# Fitting an antibody to a helix and its neighbouring strands on YbeY

How can an antibody grip a surface that mixes charges, greasy side chains and exposed backbone? This site on endoribonuclease YbeY, from Alphaproteobacteria, has all three, spread over a helix, nearby strands and their loops. Covering nonpolar surface is favorable, but buried polar groups need partners to replace the water they lose.

Target: MSALPLIDIAVESTLWEKAPDVYGWAAAAIGEAVLKSHVKLKPGAEISLLLADDAAIRKLNAQWRGKDQPTNVLSFPAPGAVEARPALGDIAIAYETCVREAEAEHKSFRAHVTHLIAHGFLHLIGFDHEEEAQAVEMEALEREILAALGIHDPYAAFVTGIE

Starting antibody Fv: VH: EVQLVESGGGLVQPGGSLRLSCAASGFPFSYFAIHWVRQAPGKGLEWVSAISAKEGTPYYADSVKGRFTISRDNSKNTLYLQMNSLRAEDTAVYYCARNPSLLPSLGDNEAVWGQGTLVTVSS VL: DIQMTQSPSSLSASVGDRVTITCQASQDVSKFVNWYQQKPGKAPKLLIYDASKLYTGVPSRFSGSGSGTDFTFTISSLQPEDIATYYCQQDFTMPLTFGQGTKVEIK

Co-folded model of the target and the binder:
């Protein structure tokens, strides 16, 4: 039986006041990702979701990956085996980049943010897309998660640049 | 207790080399960017170099590019600064430092500085 | 590089006075400015981070404000132990840069 993680929201940017339902989107994305991935988690495991802006995420990206530029989402897995961690790690998501990407791809902000949170969670539990086979597996799982949430396939068209 | 401790300073002639070490304890070292900051006698603080988390991307001030190499060994919780082609203007106390983290899961939001190690470049 | 211009370079005030130091960034650094206190022969100590957040254990007479390019550091009531040099620093983008410092003395 899969345990559902606890989601701790940290609001770094007041821009997220424009999206008051984001906790619900995160809970849905992560909850469905647990179900579809069949991941086994320590009871009471926590995830920290940092609601950032381009400035804050640029600082994190430089510090974590050595890239001094904004990005849409970053994942910071905690050390240790996934099933044993009391904290799974952090997901940071940038408001302005998500707005621009949603507009450019003609999707709702909700659909885009929900997808990116699911994507970030899969990274916390060990999924990767550095190689083509890994990317195909991860994308297939993301499509299944989002379909269960009633969200259109993010990989049906020109979806690129997800970190 | 979160600590950073520098070592390896000393007197060296111009054109010489020196390797500084910074030993870290009390925090998950591999999750933080670590910085070198120096202060020449009677002068202000000057940022020198940094290395990003994990296996690390280096950053350098223009004044030291090509002469200094920063590295980290996460298995030993140690940061290094290899200083080559040293000049008189490199004379300073060298500090290693960690800035506060934005990440909530890291818990402590400490800025930590070592006590410094003196490098004197003189004939 | 982002230049941090700190003002004044020195000041002298009486115990109990309000002291204000300003720092101007040459480019937008969001709220990512730190304020440090340094006494002779010692490493700098963090007082304020993210422009306005008081570091753990720092007396409440110290405060900071600002965002973007203009930042202010204030000591609400100067004490004898506050004699030091104060530095602002942006930690938004590499290279991290410091202001020139403000030496604070008691009259």
């Amino acid at each position: 039986m899969s345990a559902l993680p606890l989601i701790d929201i940290a609001v770094e940017s007041t821009l997220w006041e424009k999206a008051p339902d984001v906790y619900g989107w995160a809970a849905a994305a992560i909850g469905e990702a647990v179900l579809k991935s069949h991941v086994k988690l320590k009871p009471g495991a926590e995830i920290s979701l940092l609601l950032a802006d381009d400035a804050a995420i640029r600082k994190l990206n430089a510090q974590w990956r050595g890239k001094d530029q904004p990005t849409n989402v970053l994942s910071f897995p905690a050390p240790g085996a996934v099933e044993a961690r009391p904290a799974l790690g952090d997901i940071a998501i940038a408001y302005e980049t998500c707005v621009r990407e949603a507009e450019a791809e003609h999707k709702s902000f909700r659909a885009h943010v929900t997808h990116l949170i699911a994507h970030g969670f899969l990274h916390l539990i060990g999924f990767d897309h550095e190689e083509e086979a890994q990317a195909v597996e991860m994308e297939a799982l993301e499509r299944e998660i989002l379909a269960a949430l009633g969200i259109h396939d993010p990989y049906a068209a020109f979806v690129t640049g997800i970190e | 207790e979160v600590q950073l401790v520098e070592s390896g300073g000393g007197l060296v002639q111009p054109g010489g080399s020196l390797r500084l070490s910074c030993a870290a304890s009390g925090f998950p070292f591999s999750y933080f960017a670590i910085h070198w900051v120096r202060q020449a006698p009677g002068k202000g603080l000057e940022w020198v170099s940094a290395i990003s988390a994990k296996e690390g991307t280096p950053y350098y001030a223009d004044s030291v590019k090509g002469r200094f190499t920063i590295s980290r060994d996460n298995s030993k919780n140690t940061l290094y600064l290899q200083m080559n082609s040293l000049r008189a203007e490199d004379t300073a106390v060298y500090y290693c430092a960690r800035n506060p983290s934005l990440l909530p899961s890291l818990g402590d939001n400490e800025a930590v500085w070592g006590q410094g190690t003196l490098v004197t470049v003189s004939s | 590089d982002i230049q941090m211009t700190q003002s004044p370079s020195s000041l002298s005030a009486s115990v109990g006075d309000r002291v204000t130091i300003t720092c101007q960034a040459s480019q937008d650094v969001s709220k990512f400015v730190n304020w440090y206190q340094q006494k002779p022969g010692k490493a700098p100590k963090l007082l304020i981070y993210d422009a306005s957040k008081l570091y753990t254990g720092v007396p409440s007479r110290f405060s900071g404000s600002g965002s973007g390019t203009d930042f202010t550091f204030t000591i609400s009531s100067l004490q004898p132990e506050d004699i030091a040099t104060y530095y602002c620093q942006q930690d938004f983008t590499m290279p991290l840069t410091f202001g020139q410092g403000t030496k604070v003395e008691i009259k």

All structures and binding effects here are computed, and none is measured. Numbering runs sequentially along each chain. Antibody residues are marked heavy or light, and unmarked residues belong to the target. Each candidate is compared with the parent sequence, the best design so far.

## Around the target helix

What does heavy T57→L do in CDR-H2?

Prediction: Binding is essentially unchanged, and the parent sequence stays. Leucine rests against target G66 just as threonine does, so the hydroxyl appears dispensable.

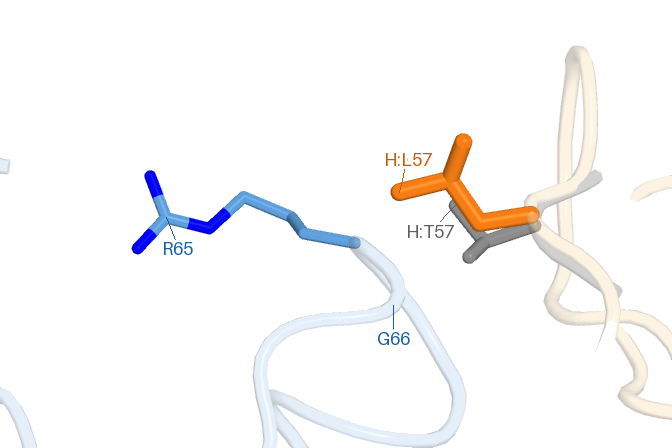
Heavy T57→L beside R65 and G66, with the old side chain gray, the new one orange and target residues blue. Each close-up shows one of several predicted models, with close polar atoms joined by dashes; the text follows the consensus of the predictions, so the two can differ.

How does heavy Y31→F + L103→S + S105→W fare?

Prediction: The modelled interface deteriorates sharply, and the candidate is dropped. In the parent sequence, heavy Y31 covers target W64 and P79, heavy L103 lies against L60, F76 and D90, and heavy S105 hydrogen-bonds to D90. The candidate cannot be placed reliably, so its contacts are unknown and no single replacement can be blamed.

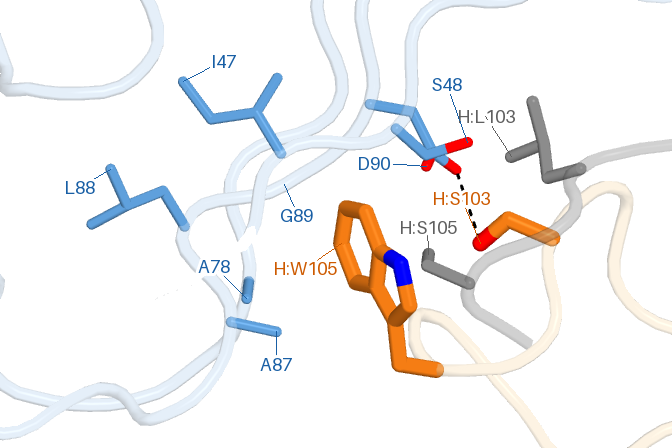
Heavy S105→W + L103→S, with target residues including S48, G89 and D90.

What about light F92→Y in CDR-L3?

Prediction: The effect is neutral, so phenylalanine stays. Either ring sits against target A55 and R58. Tyrosine adds a hydrogen bond to R58, which may only repay the cost of displacing water.

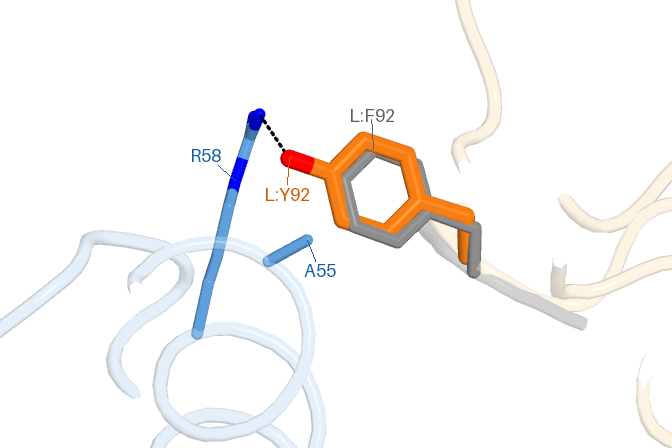
Light F92→Y beside target A55 and R58.

What follows from heavy S52→Q + heavy T57→Y + light D91→E?

Prediction: This candidate is expected to be a much weaker binder and is set aside. The heavy replacements still touch target Q63 and G66, but light E91 meets K59 without aspartate's salt bridge. Heavy L103 gains W64, while heavy A33 loses Q63 and heavy Y59 loses its hydrogen bond to the G66 backbone. The larger side chains may crowd the helix end.

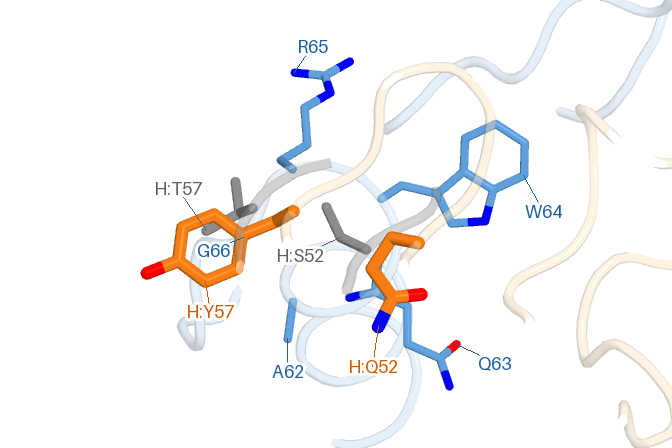
Heavy S52→Q + T57→Y along the target stretch from A62 to G66.

What happens with light S30→R + M94→S?

Prediction: Predicted binding is far weaker, and neither is kept. In CDR-L1, arginine presses on target A55, which serine only grazes. Light S94 gives up methionine's faint contact with D68, and heavy L102 loses A56. Light D50 gains a salt bridge to K59 and light T93 a hydrogen bond to R58, so the contacts do not readily explain the decline.

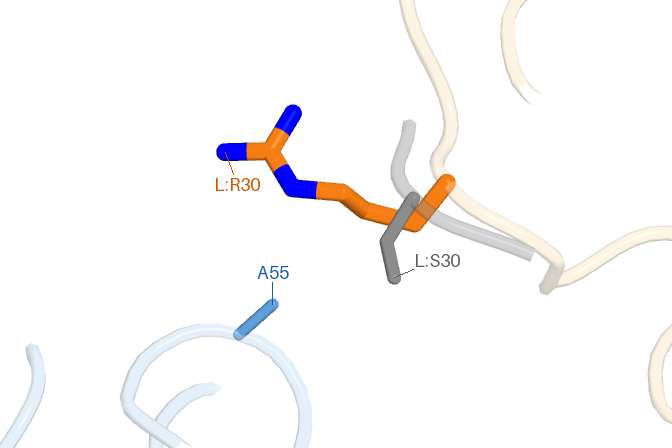
Light S30→R next to target A55.

How does light D91→H compare?

Prediction: There is no appreciable change, and aspartate remains. Histidine lies against target K59 without a salt bridge, while heavy L102 loses A56 and light F92 loses R58. That charge pair appears replaceable.

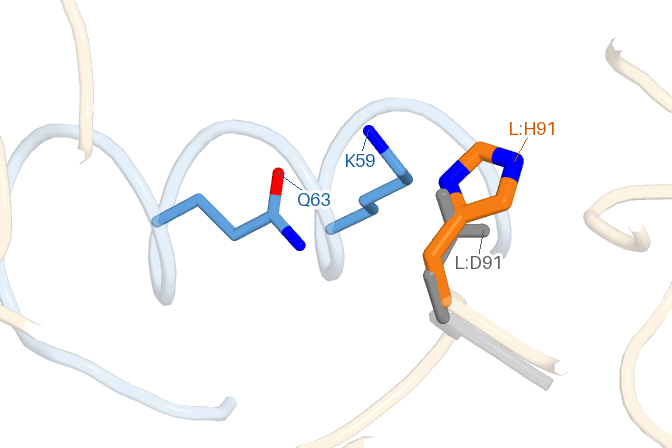
Light D91→H near target K59 and Q63.

## The strands and the helix face

What does heavy P104→K do in CDR-H3?

Prediction: The modelled interface improves, making this the parent sequence. Lysine keeps proline's contact with target S48 and adds a backbone hydrogen bond to D90, while heavy S105 gains one to the G89 backbone. Proline has no amide hydrogen to donate, so the benefit plausibly comes from the backbone more than the charge.

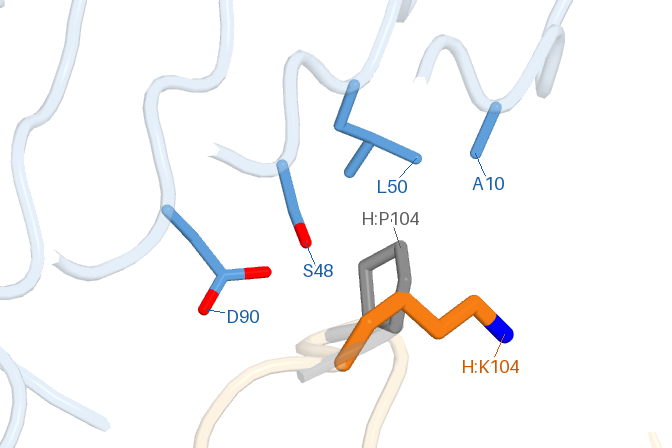
Heavy P104→K among target A10, S48, L50 and D90.

Does light F32→W + F92→L change the picture?

Prediction: Binding stays about level, so both phenylalanines remain. In CDR-L1, tryptophan holds target A56 and K59 but trades A55 for E12. Light L92 touches A55 as its predecessor does. This helix face seems to accept several hydrophobic shapes.

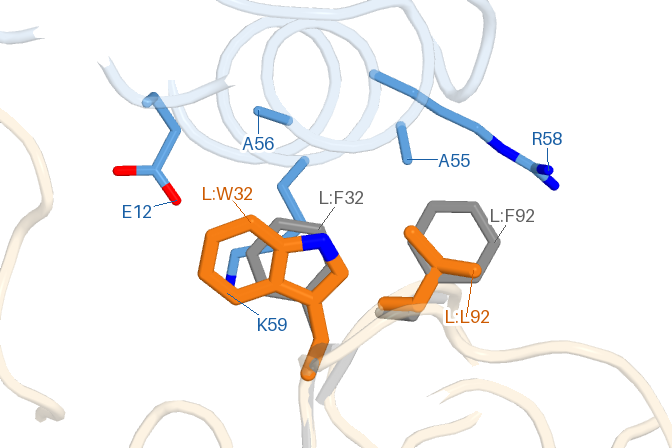
Light F32→W + F92→L near target E12, A55, A56, R58 and K59.

How does heavy T57→V + S101→T + E110→K turn out?

Prediction: Predicted binding is stronger, and all three are carried forward. Valine keeps the contact with target G66. In CDR-H3, heavy T101 brushes L60 and Q63, where serine has no lasting contact, and position 110 has no steady partner with either charge. Heavy S52 loosens from Q63 and heavy S105 loses its G89 hydrogen bond, leaving the gain unexplained by contacts.

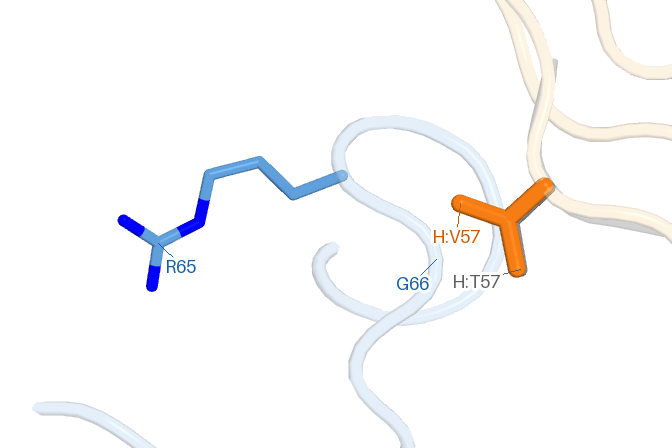
Heavy T57→V beside target R65 and G66.

## The rim and the light loops

What comes of heavy Y31→K + heavy Y59→F + light T93→K?

Prediction: The net effect is negligible, and the parent sequence stands. Heavy K31 keeps target W64 and trades P79 for a hydrogen bond to the P77 backbone; heavy P28 also loses P79. Heavy F59 still covers G66 but lacks tyrosine's hydrogen bonds to the A62 and G66 backbone. Light K93 swaps a hydrogen bond to D68 for a position near the like-charged R58.

New links may compensate: heavy K54 hydrogen-bonds to W64, light M94 hydrogen-bonds to D68, and heavy K104 forms a salt bridge with D8.

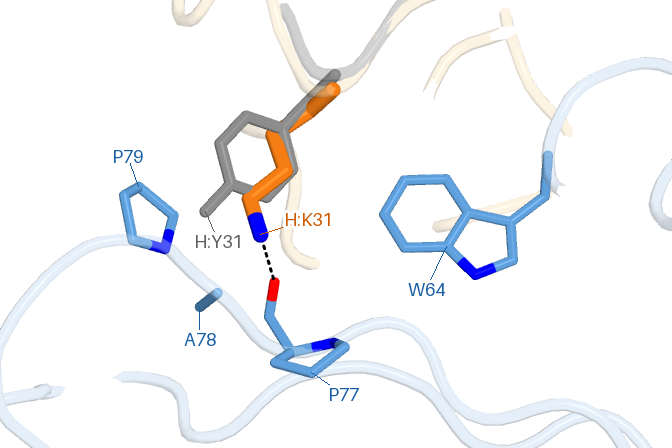
Heavy Y31→K near target W64, P77, A78 and P79.

What is the effect of light V33→L + M94→I?

Prediction: The predicted effect is negative, and the pair is rejected. Light position 33 has no stable target contact either way, and isoleucine skims D68 as methionine does. Heavy K104 gains the D8 salt bridge, so the contacts offer no clear cause.

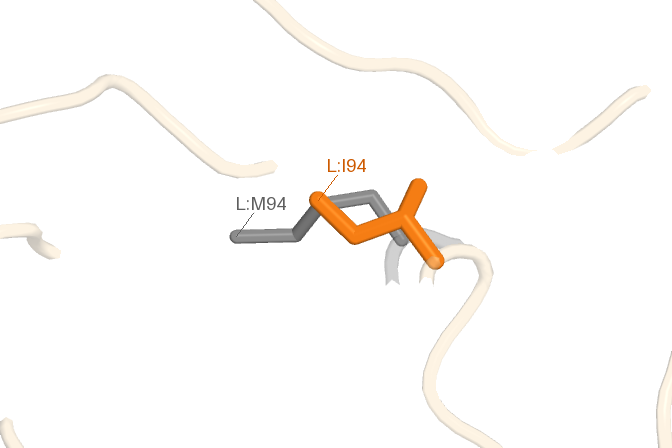
Light M94→I, with no target residue close enough to draw.

And light V33→L + P95→K?

Prediction: This candidate is expected to be a stronger binder and becomes the parent sequence. Neither position steadily touches the target, before or after. Yet light M94 settles against A62 and Q63, and heavy S105 regains its G89 hydrogen bond, while heavy Y59 loses its bond to A62 and light T93 its bond to D68. Removing proline may let CDR-L3 reshape, though that replacement is never tested alone.

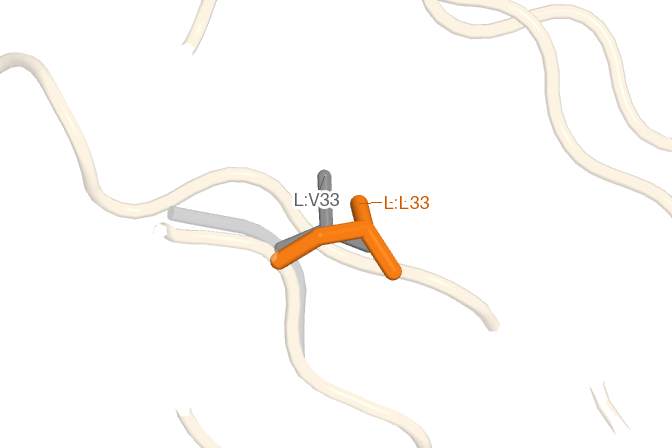
Light V33→L, with no target residue within drawing range.

## The heavy loops and their light neighbours

What results from heavy S105→Y + light D91→N + light F92→W?

Prediction: Binding is about the same, and nothing is adopted. Tyrosine spreads over target E46, I47, S48, A87, G89 and D90, hydrogen-bonding to E46. Its backbone still bonds to D90, but serine's other hydrogen bonds to G89 and D90 disappear. Light N91 exchanges the K59 salt bridge for a backbone hydrogen bond, and light W92 keeps A55 and R58. Heavy L102 also gains E12 and L50, and heavy L106 gains F76, with no overall benefit.

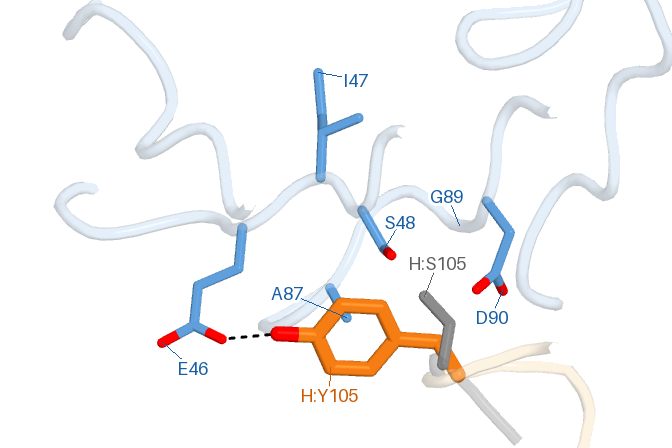
Heavy S105→Y against target E46, I47, S48, A87, G89 and D90.

How does heavy S105→L behave alone?

Prediction: The modelled interface is neither better nor worse, so serine stays. Leucine covers the same patch as tyrosine and keeps the backbone bond to target D90, while heavy L106 reaches F76, P77 and A78. Added packing apparently balances the lost hydroxyl bonds.

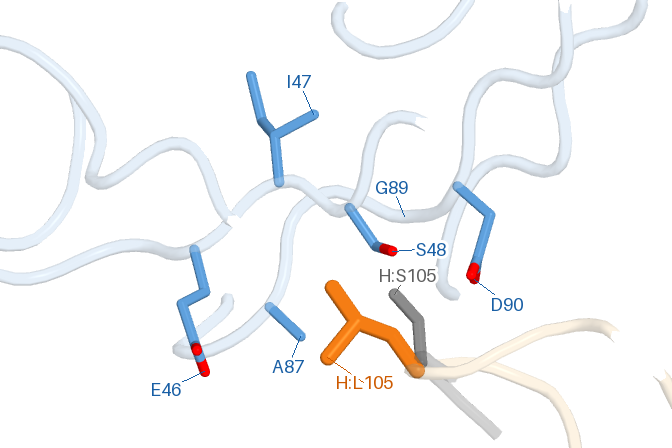
Heavy S105→L against target E46, I47, S48, A87, G89 and D90.

What does heavy S52→R + L103→Y bring?

Prediction: The predicted effect is strongly negative, and both are discarded. Where serine only grazes the helix end, arginine presses on target Q63, R65 and G66 and hydrogen-bonds to the G66 backbone. Tyrosine keeps L60 and F76 and bonds to the L60 backbone, but loses D90.

Heavy V57 leaves G66. As in the candidate carrying heavy Q52, heavy A33 loses Q63 and heavy Y59 loses its G66 hydrogen bond. That recurrence suggests crowding at position 52, though tyrosine may contribute.

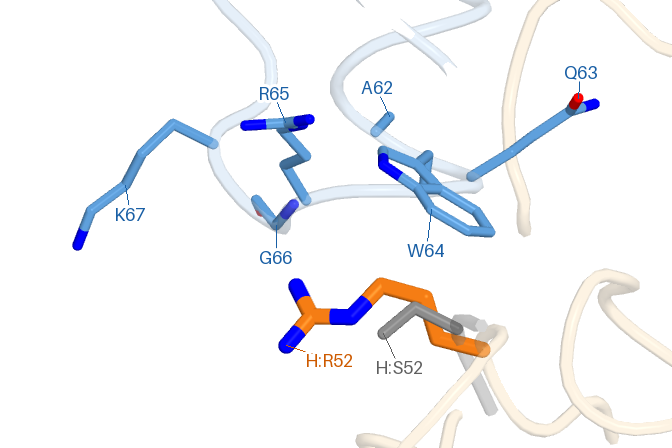
Heavy S52→R along the target stretch from A62 to K67.

What about heavy I34→M + heavy N99→L + light M94→I?

Prediction: Binding barely moves, and the parent sequence is retained. Neither heavy position, in CDR-H1 and CDR-H3 respectively, makes lasting target contact before or after. Light I94 keeps A62 but loses Q63, a change that seems tolerable in this combination.

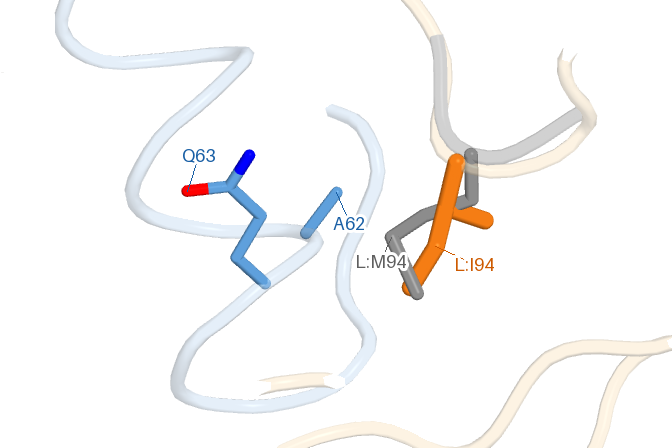
Light M94→I beside target A62 and Q63.

## What YbeY wants from a binder

The best design carries heavy T57→V + S101→T + P104→K + E110→K and light V33→L + P95→K. Its predicted binding is far stronger than the start's, and its interface is modelled with confidence.

Final sequence: VH: EVQLVESGGGLVQPGGSLRLSCAASGFPFSYFAIHWVRQAPGKGLEWVSAISAKEGVPYYADSVKGRFTISRDNSKNTLYLQMNSLRAEDTAVYYCARNPTLLKSLGDNKAVWGQGTLVTVSS VL: DIQMTQSPSSLSASVGDRVTITCQASQDVSKFLNWYQQKPGKAPKLLIYDASKLYTGVPSRFSGSGSGTDFTFTISSLQPEDIATYYCQQDFTMKLTFGQGTKVEIK

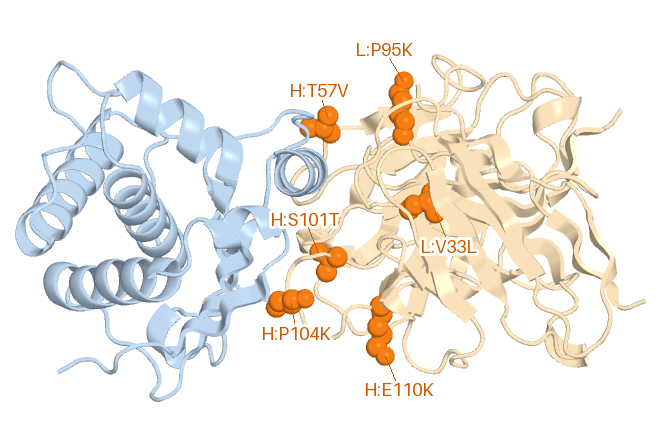
The final complex, with the target pale blue, the binder pale orange and side chains that differ from the start as orange spheres.

The predictions favor hydrophobic cover for target L60 and F76, supplied by heavy L102 and L103, alongside backbone hydrogen bonds from heavy positions 104 and 105 to D90. Lysine is preferred over proline at heavy 104, while serine, leucine or tyrosine can serve at 105.

At the helix end, they favor small residues at heavy 33, 52 and 53 around target Q63, with heavy A53 bonding backbone to backbone. Heavy V57 and Y59 cover G66, and heavy Y31 covers W64 and P79. On the light chain, hydrophobic residues at 32, 92 and 94 suit the helix face. Light K31 pairs with E12 and light D91 with K59, although the latter salt bridge appears optional.

The predictions argue against enlarging heavy S52, replacing heavy L103 with serine or tyrosine, and pairing light R30 with light S94, though all these warnings come from combined replacements. Extra contacts alone do not reliably strengthen predicted binding, and positions that never steadily touch the target deserve attention too.